Target, an RNA-binding S4 domain-containing protein from Actinomycetes: MSESVRVDAWLWAVRVYKTRSAATTACRAGHVRIGGDKAKAAQPVRIGDEVRIRIAGFDRILIVRQLLVKRVGAPLAALAAE

Starting binder, a 64-residue minibinder: SEEDEEDFEDYFKYEYLFAKNMGISAKELIELFKKSDDEEDKRILALFEEAVKSGNFEEFLKRR

Predicted structure:
Amino acid sequence: MSESVRVDAWLWAVRVYKTRSAATTACRAGHVRIGGDKAKAAQPVRIGDEVRIRIAGFDRILIVRQLLVKRVGAPLAALAAE
Amino acid sequence: SEEDEEDFEDYFKYEYLFAKNMGISAKELIELFKKSDDEEDKRILALFEEAVKSGNFEEFLKRR
């Protein structure tokens, strides 16, 4: 699907997690939610989707602005996930 | 981490293409890396600067 990316890959690409493995583990542990539901690691996200992430006891809410399949530097990551 | 060498080439090429689509030039992108406090960004910039010393990066910038 050219218009979607796995949520675990996207979270790694926008630097929420340092590795793909950490992002996958976080999804499986229930720390990532889409639409109020626990996100499966392979669950696709599309531009405009809202991703909620529980890290260190607080939630981050990110809107998907760019579909990245590879990790980018912090400046571009900030533009891809608001 | 485990993608250091492979990621340098793919990382910068991929990021460059997305930056260009957003109207950010290669030179602007490098300046953003220079201002970044992120340790991963600093490491990638250092590798990129080594590539410039070898002459390969200058050819890349000429295209922009």
């Amino acid at each position: 699907m050219s218009e979607s990316v796995r949520v675990d890959a996207w979270l790694w690409a926008v630097r929420v997690y340092k590795t793909r493995s950490a992002a996958t583990t976080a999804c499986r542990a229930g720390h990532v939610r889409i639409g109020g539901d626990k996100a499966k690691a392979a669950q696709p996200v599309r531009i405009g989707d809202e991703v909620r992430i529980r890290i260190a006891g607080f939630d981050r809410i990110l809107i998907v602005r760019q579909l990245l399949v590879k990790r980018v530097g912090a400046p571009l990551a900030a533009l891809a996930a608001e | 981490s485990e993608e250091d060498e492979e990621d340098f080439e793919d990382y910068f090429k991929y990021e460059y293409l997305f930056a260009k689509n957003m109207g950010i030039s290669a030179k602007e992108l490098i300046e953003l890396f220079k201002k970044s406090d992120d340790e991963e960004d600093k490491r990638i910039l250092a590798l990129f600067e080594e590539a410039v010393k070898s002459g390969n990066f200058e050819e890349f910038l000429k295209r922009r």

The site consists of a target loop from Gln66 to Gly73, nonpolar helical residues just after it (Ala74, Pro75, Leu76, Leu79 and Ala80), and Arg15 on another loop. All structures and shifts in binding described here come from computation, not experiment.

Each design is built on the best so far, called the template. Below, residues belong to the binder unless marked as the target's.

## Design 1: L32M

Leu32, in helix 2, rests against target Pro75. Is L32M likely to strengthen binding?

No, the predicted effect is neutral, and the template stays. Met32 meets the same proline, so the two nonpolar side chains seem to do the same job.

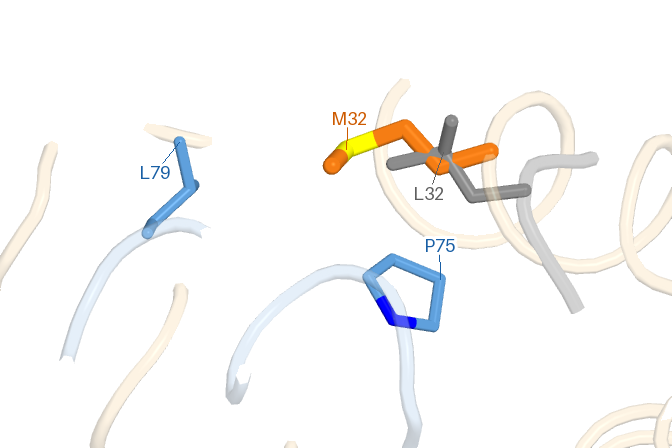
L32M, with the old side chain in gray, the new one in orange, and target Pro75 and Leu79 in blue. Here and below, any dashes link polar atoms that lie close in one sampled model; a bond that most other predictions lack is treated as absent in the text.

## Design 2: Y14H/D38E

Tyr14, in helix 1, lies across target Leu68, Val69, Lys70 and Val72, hydrogen bonding to the backbone of that Val69. Loop residue Asp38 forms a salt bridge with target Arg15. Does Y14H/D38E outperform the template?

No, it is predicted to underperform. No reliable bound arrangement emerges, so contacts cannot explain why. Histidine may cover the target loop less well than tyrosine, though either change could be responsible.

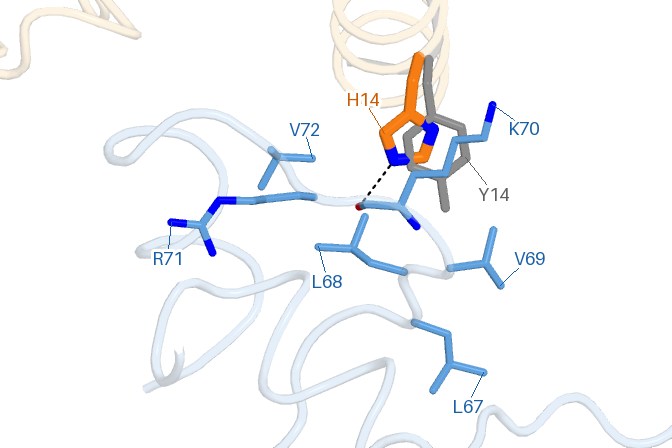
Y14H beside the target loop from Leu67 to Val72.

## Design 3: D10H/E15D/I24L/L32R

In helix 1, Asp10 pairs with target Lys70, while Glu15 touches target Val72 and Leu76 and hydrogen bonds to the target's Gly73 backbone. Loop residue Ile24 grazes target Leu79, and Leu32 meets target Pro75. Does D10H/E15D/I24L/L32R hold the target more tightly?

Seemingly not; its predicted grip loosens. The binder cannot be placed with confidence. A lost salt bridge or a new charge beside the proline might hurt, but no change is isolated.

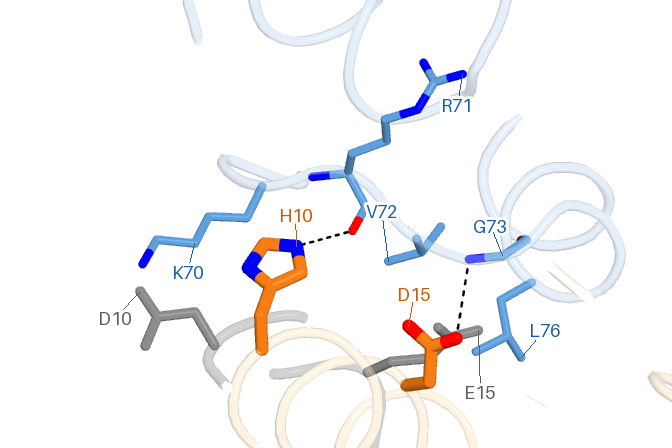
E15D and D10H near target Lys70, Val72, Gly73 and Leu76.

## Design 4: F18A

Phe18, in helix 1, leans on target Leu68. Does binding get worse or better with F18A?

Far better, the prediction says, and this becomes the template. Ala18 only brushes target Leu68, Val72 and Leu76. The ring probably crowds the site, and removing it may let the helix settle more comfortably.

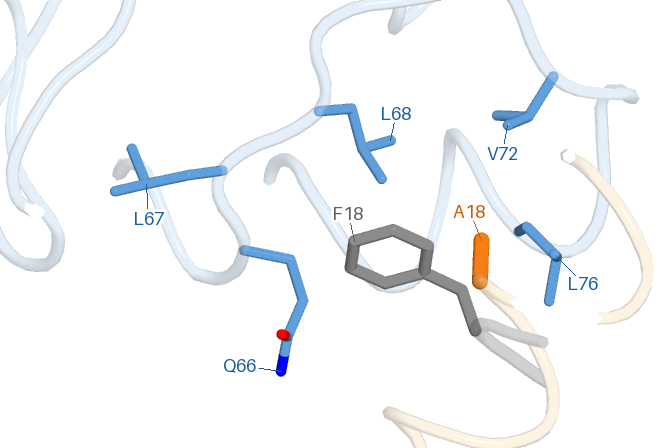
F18A facing target Leu68, Val72 and Leu76.

## Design 5: E15K

Glu15 sits against target Val72 and Leu76 and bonds to the backbone of target Gly73. With E15K, is binding tightened or loosened?

Greatly loosened, by the look of the prediction, with no dependable bound structure. Lysine is longer, reverses the charge and cannot accept a hydrogen bond from a backbone NH, any of which could matter.

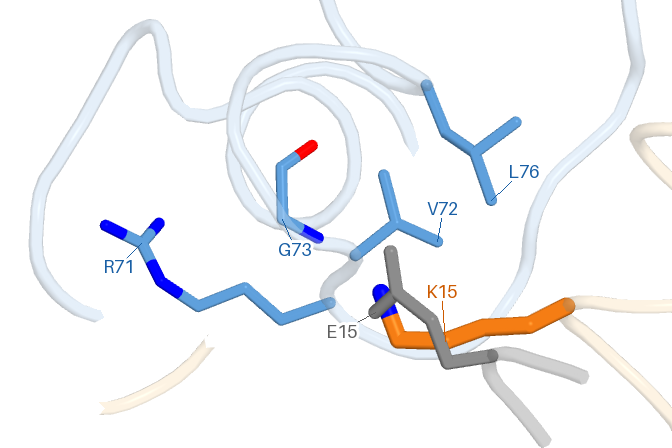
E15K near target Arg71, Val72, Gly73 and Leu76.

## Design 6: L29M/L32I/D38N/E40K

In helix 2, Leu29 touches target Leu76 and Leu32 touches target Pro75. Asp38 pairs with target Arg15, and Glu40, in helix 3, with target Arg15 and Arg71. How does L29M/L32I/D38N/E40K alter recognition of the target?

Predicted recognition worsens sharply. Met29 and Ile32 keep their partners, but Asn38 and Lys40 make no lasting contact, and Asp41 loses target Arg15 and Gly73. Making an acidic patch more positive beside two arginines is a plausible cause.

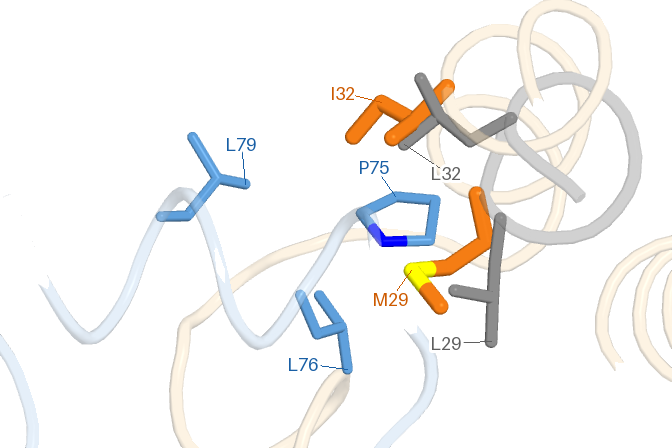
L32I and L29M with target Pro75, Leu76 and Leu79.

## Design 7: E15N/I44V

Glu15 contacts target Val72, Gly73 and Leu76, whereas Ile44, in helix 3, has no regular partner on the target. Is E15N/I44V likely to strengthen binding?

Yes, stronger binding is predicted, and both changes enter the template. Asn15 preserves the contacts, including the backbone hydrogen bond. Val44 stays out of contact, and Asp41 loses its salt bridge to target Arg15. The contacts do not explain the gain, though a neutral amide may be easier to bury than a carboxylate.

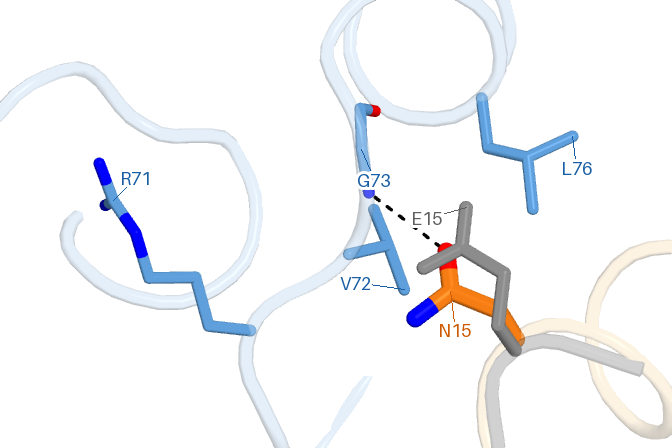
E15N beside target Val72, Gly73 and Leu76.

## Design 8: M22Q

Met22, in helix 1, lies against target Gln66, Leu76 and Leu79. Is it fair to say that M22Q outperforms the template?

No, its computed binding is weaker. Gln22 retains target Gln66 but leaves both leucines, suggesting that this patch prefers a nonpolar partner. New contacts from the Ala18 backbone to target Gln66 and from Ser36 to target Pro75 apparently do not compensate.

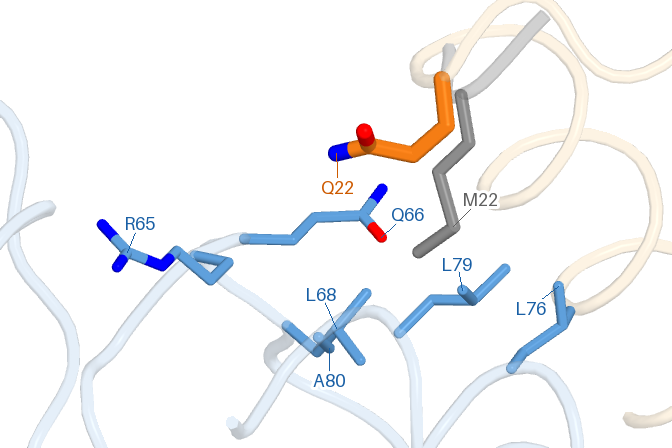
M22Q among target Gln66, Leu76 and Leu79.

## Design 9: A19H/F33M/D38P/E40Q

Ala19 (helix 1) touches target Leu76, and Phe33 (helix 2) target Gly73. Asp38 and Glu40 both pair with target Arg15, and also reach target Ala74 and Arg71, respectively. Does A19H/F33M/D38P/E40Q hold on more tightly?

Seemingly not; the modelled grip is much looser. His19 only skims target Leu76, Met33 skims target Pro75, and Pro38 and Gln40 disengage. Tyr11 also loses its hydrogen bond to the target's Val72 backbone. The damage may be shared among several changes.

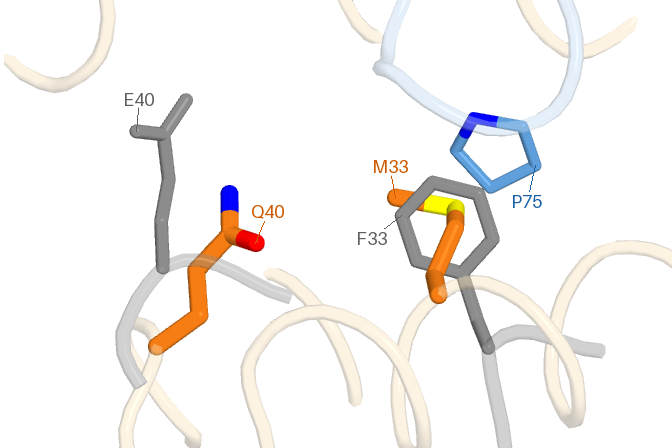
E40Q and F33M with target Pro75, the old binder overlaid on the new pose.

## Design 10: N21Q/D38V/L45A/R63E

Asp38 pairs with target Arg15 and touches target Ala74. Asn21, Leu45 and Arg63, in helices 1, 3 and 4, make no consistent target contact. Does binding get worse or better with N21Q/D38V/L45A/R63E?

Better, as predicted by the computation, and all four carry forward. Gln21 hydrogen bonds to target Gln66 and the backbone of target Leu67, while Phe33 gains target Leu76 and Ser36 gains target Pro75. Against this, Val38 only grazes its partners, Glu40 loses its salt bridge to target Arg15, and Tyr11 and Ala19 also give up contacts. Glutamine's extra reach plausibly helps, but it is not tested alone.

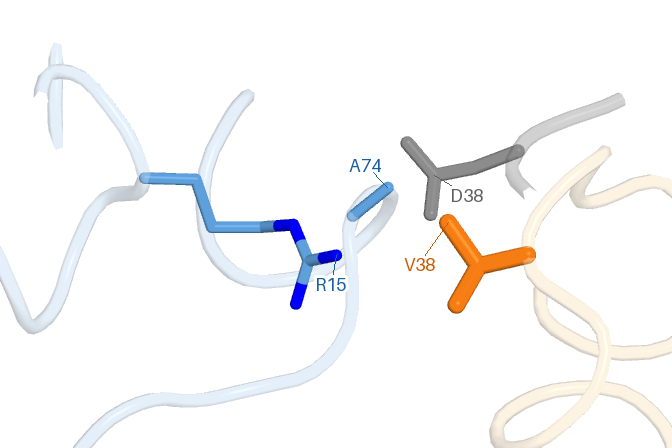
D38V next to target Arg15 and Ala74.

## Design 11: L32I/D41N

Leu32 touches target Pro75. Asp41, in helix 3, sits against target Gly73 and hydrogen bonds to the backbone of target Ala74. With L32I/D41N, is binding tightened or loosened?

Loosened considerably, in the prediction. Ile32 keeps the proline, but Asn41 shifts onto it too and loses the backbone bond. Aspartate may cap the start of the target helix, where free NH groups favor a negative charge, although L32I could contribute to the loss.

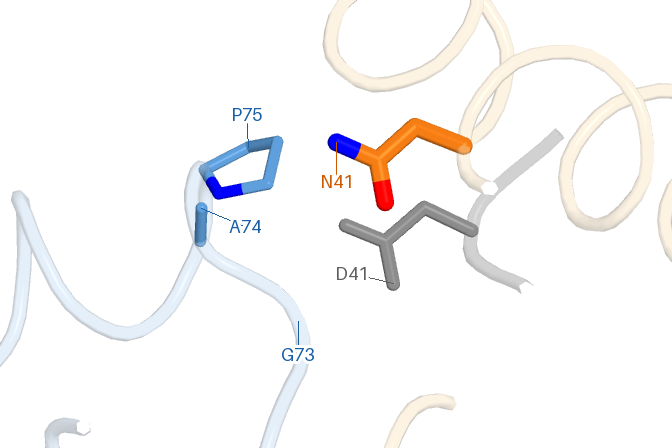
D41N beside target Gly73, Ala74 and Pro75.

## Design 12: A18Y/L32F

Ala18 lightly touches target Leu68, Val72 and Leu76, and Leu32 rests on target Pro75. How does A18Y/L32F alter recognition?

Computed recognition becomes much worse. Tyr18 presses on target Gln66, Leu68 and Leu76, and Phe32 keeps the proline, but Met22 loses target Leu76 and Leu79. Crowding by a ring at position 18 would fit design 4, though Phe32 adds bulk too.

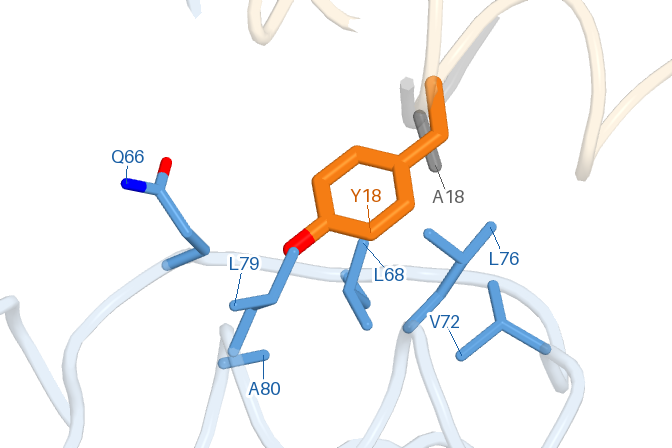
A18Y amid target Gln66, Leu68, Leu76 and Leu79.

## Design 13: L32M

Leu32 still meets target Pro75 in the current template. Is L32M likely to strengthen binding here?

No, predicted binding is about the same, so leucine stays. Met32 reaches target Leu79 as well as Pro75, but the added contact seems to bring little.

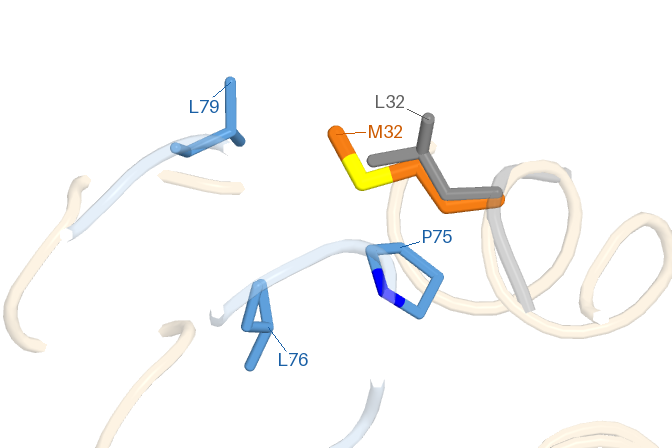
L32M with target Pro75, Leu76 and Leu79.

## Design 14: D41F

Asp41 contacts target Gly73 and bonds to the target's Ala74 backbone. Does D41F outperform the template?

No, it is predicted to fall far short. Phe41 spreads over target Arg15, Gly73, Ala74 and Pro75 but cannot make the hydrogen bond. Met22 loses target Leu76 and Leu79, and Leu32 loses target Pro75, suggesting that the ring also disturbs the wider fit.

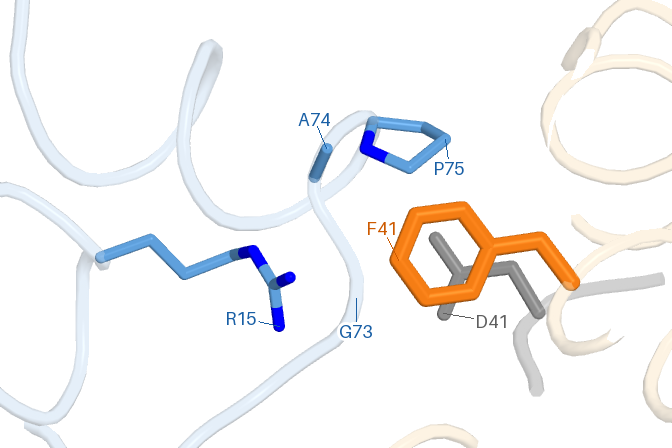
D41F among target Arg15, Gly73, Ala74 and Pro75.

## Design 15: F57V

Phe57, in helix 4, has no persistent contact with the target. Does F57V hold on more tightly?

Seemingly not; the predicted grip stays similar, and the template is unchanged. Val57 also lies outside the interface, which probably explains the lack of effect.

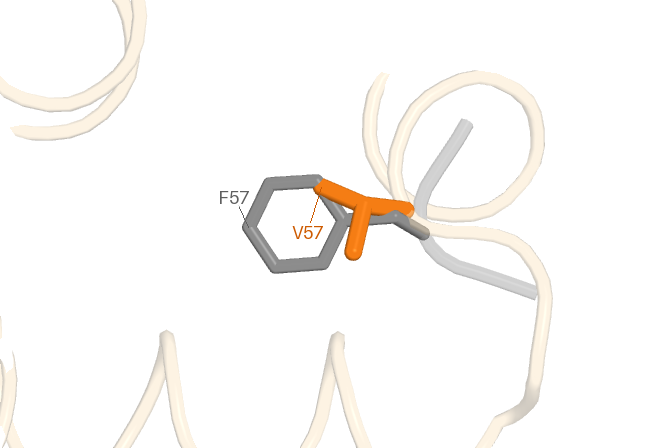
F57V, with no target residue near enough to draw.

## Design 16: F33Y/D41E

Phe33 covers target Gly73, Pro75 and Leu76, while Asp41 touches target Gly73 and bonds to the target's Ala74 backbone. Does binding get worse or better with F33Y/D41E?

Much worse, according to the prediction. Tyr33 adds a hydrogen bond to the backbone of target Gly73 and Glu41 keeps the existing bond, so their contacts do not explain it. Met22 loses target Leu79 and Ser36 loses target Pro75, hinting that the longer side chains shift the binder.

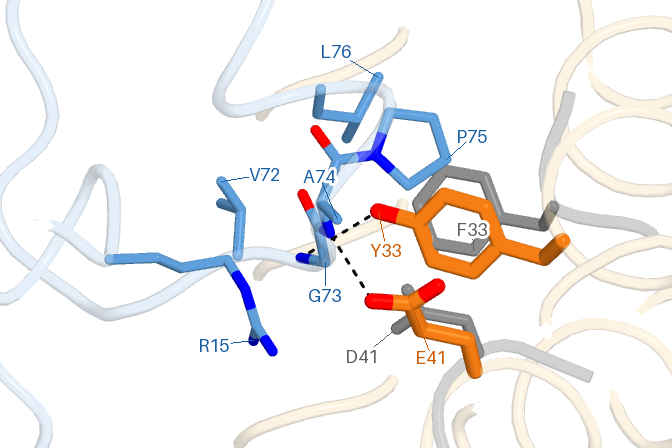
F33Y and D41E around target Gly73, Ala74, Pro75 and Leu76.

## What the target wants

The best overall is design 10, which carries E15N/F18A/N21Q/D38V/I44V/L45A/R63E and is predicted to bind far better than the start.

Its sequence: SEEDEEDFEDYFKYNYLAAKQMGISAKELIELFKKSDVEEDKRVAALFEEAVKSGNFEEFLKER

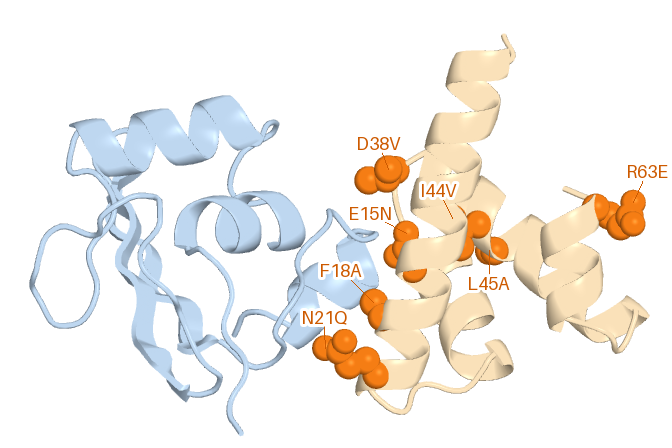
The final complex, with the target pale blue, the binder pale orange and the side chains that differ from the start as orange spheres.

The predictions favor hydrogen bonds to the target's exposed backbone: Tyr11 and Asn15 to target Gly73, Tyr14 to target Val69, Gln21 to target Leu67, and Asp41 to target Ala74. They also favor nonpolar cover for target Pro75, Leu76 and Leu79, supplied by Met22, Leu29, Phe33 and either leucine or methionine at 32, with Ser36 also touching the proline. A small residue at 18 gives the clearest isolated gain.

They disfavor rings at 18, lysine at 15, glutamine at 22 and phenylalanine at 41. Even asparagine or glutamate at 41 fares poorly, as do replacements of Tyr14 or Glu40, though each is tried only alongside other changes. Salt bridges to target Arg15 appear less important, since improved designs also lose them. Overall, the predictions favor side chains sized to keep both the backbone bonds and the nonpolar packing in place.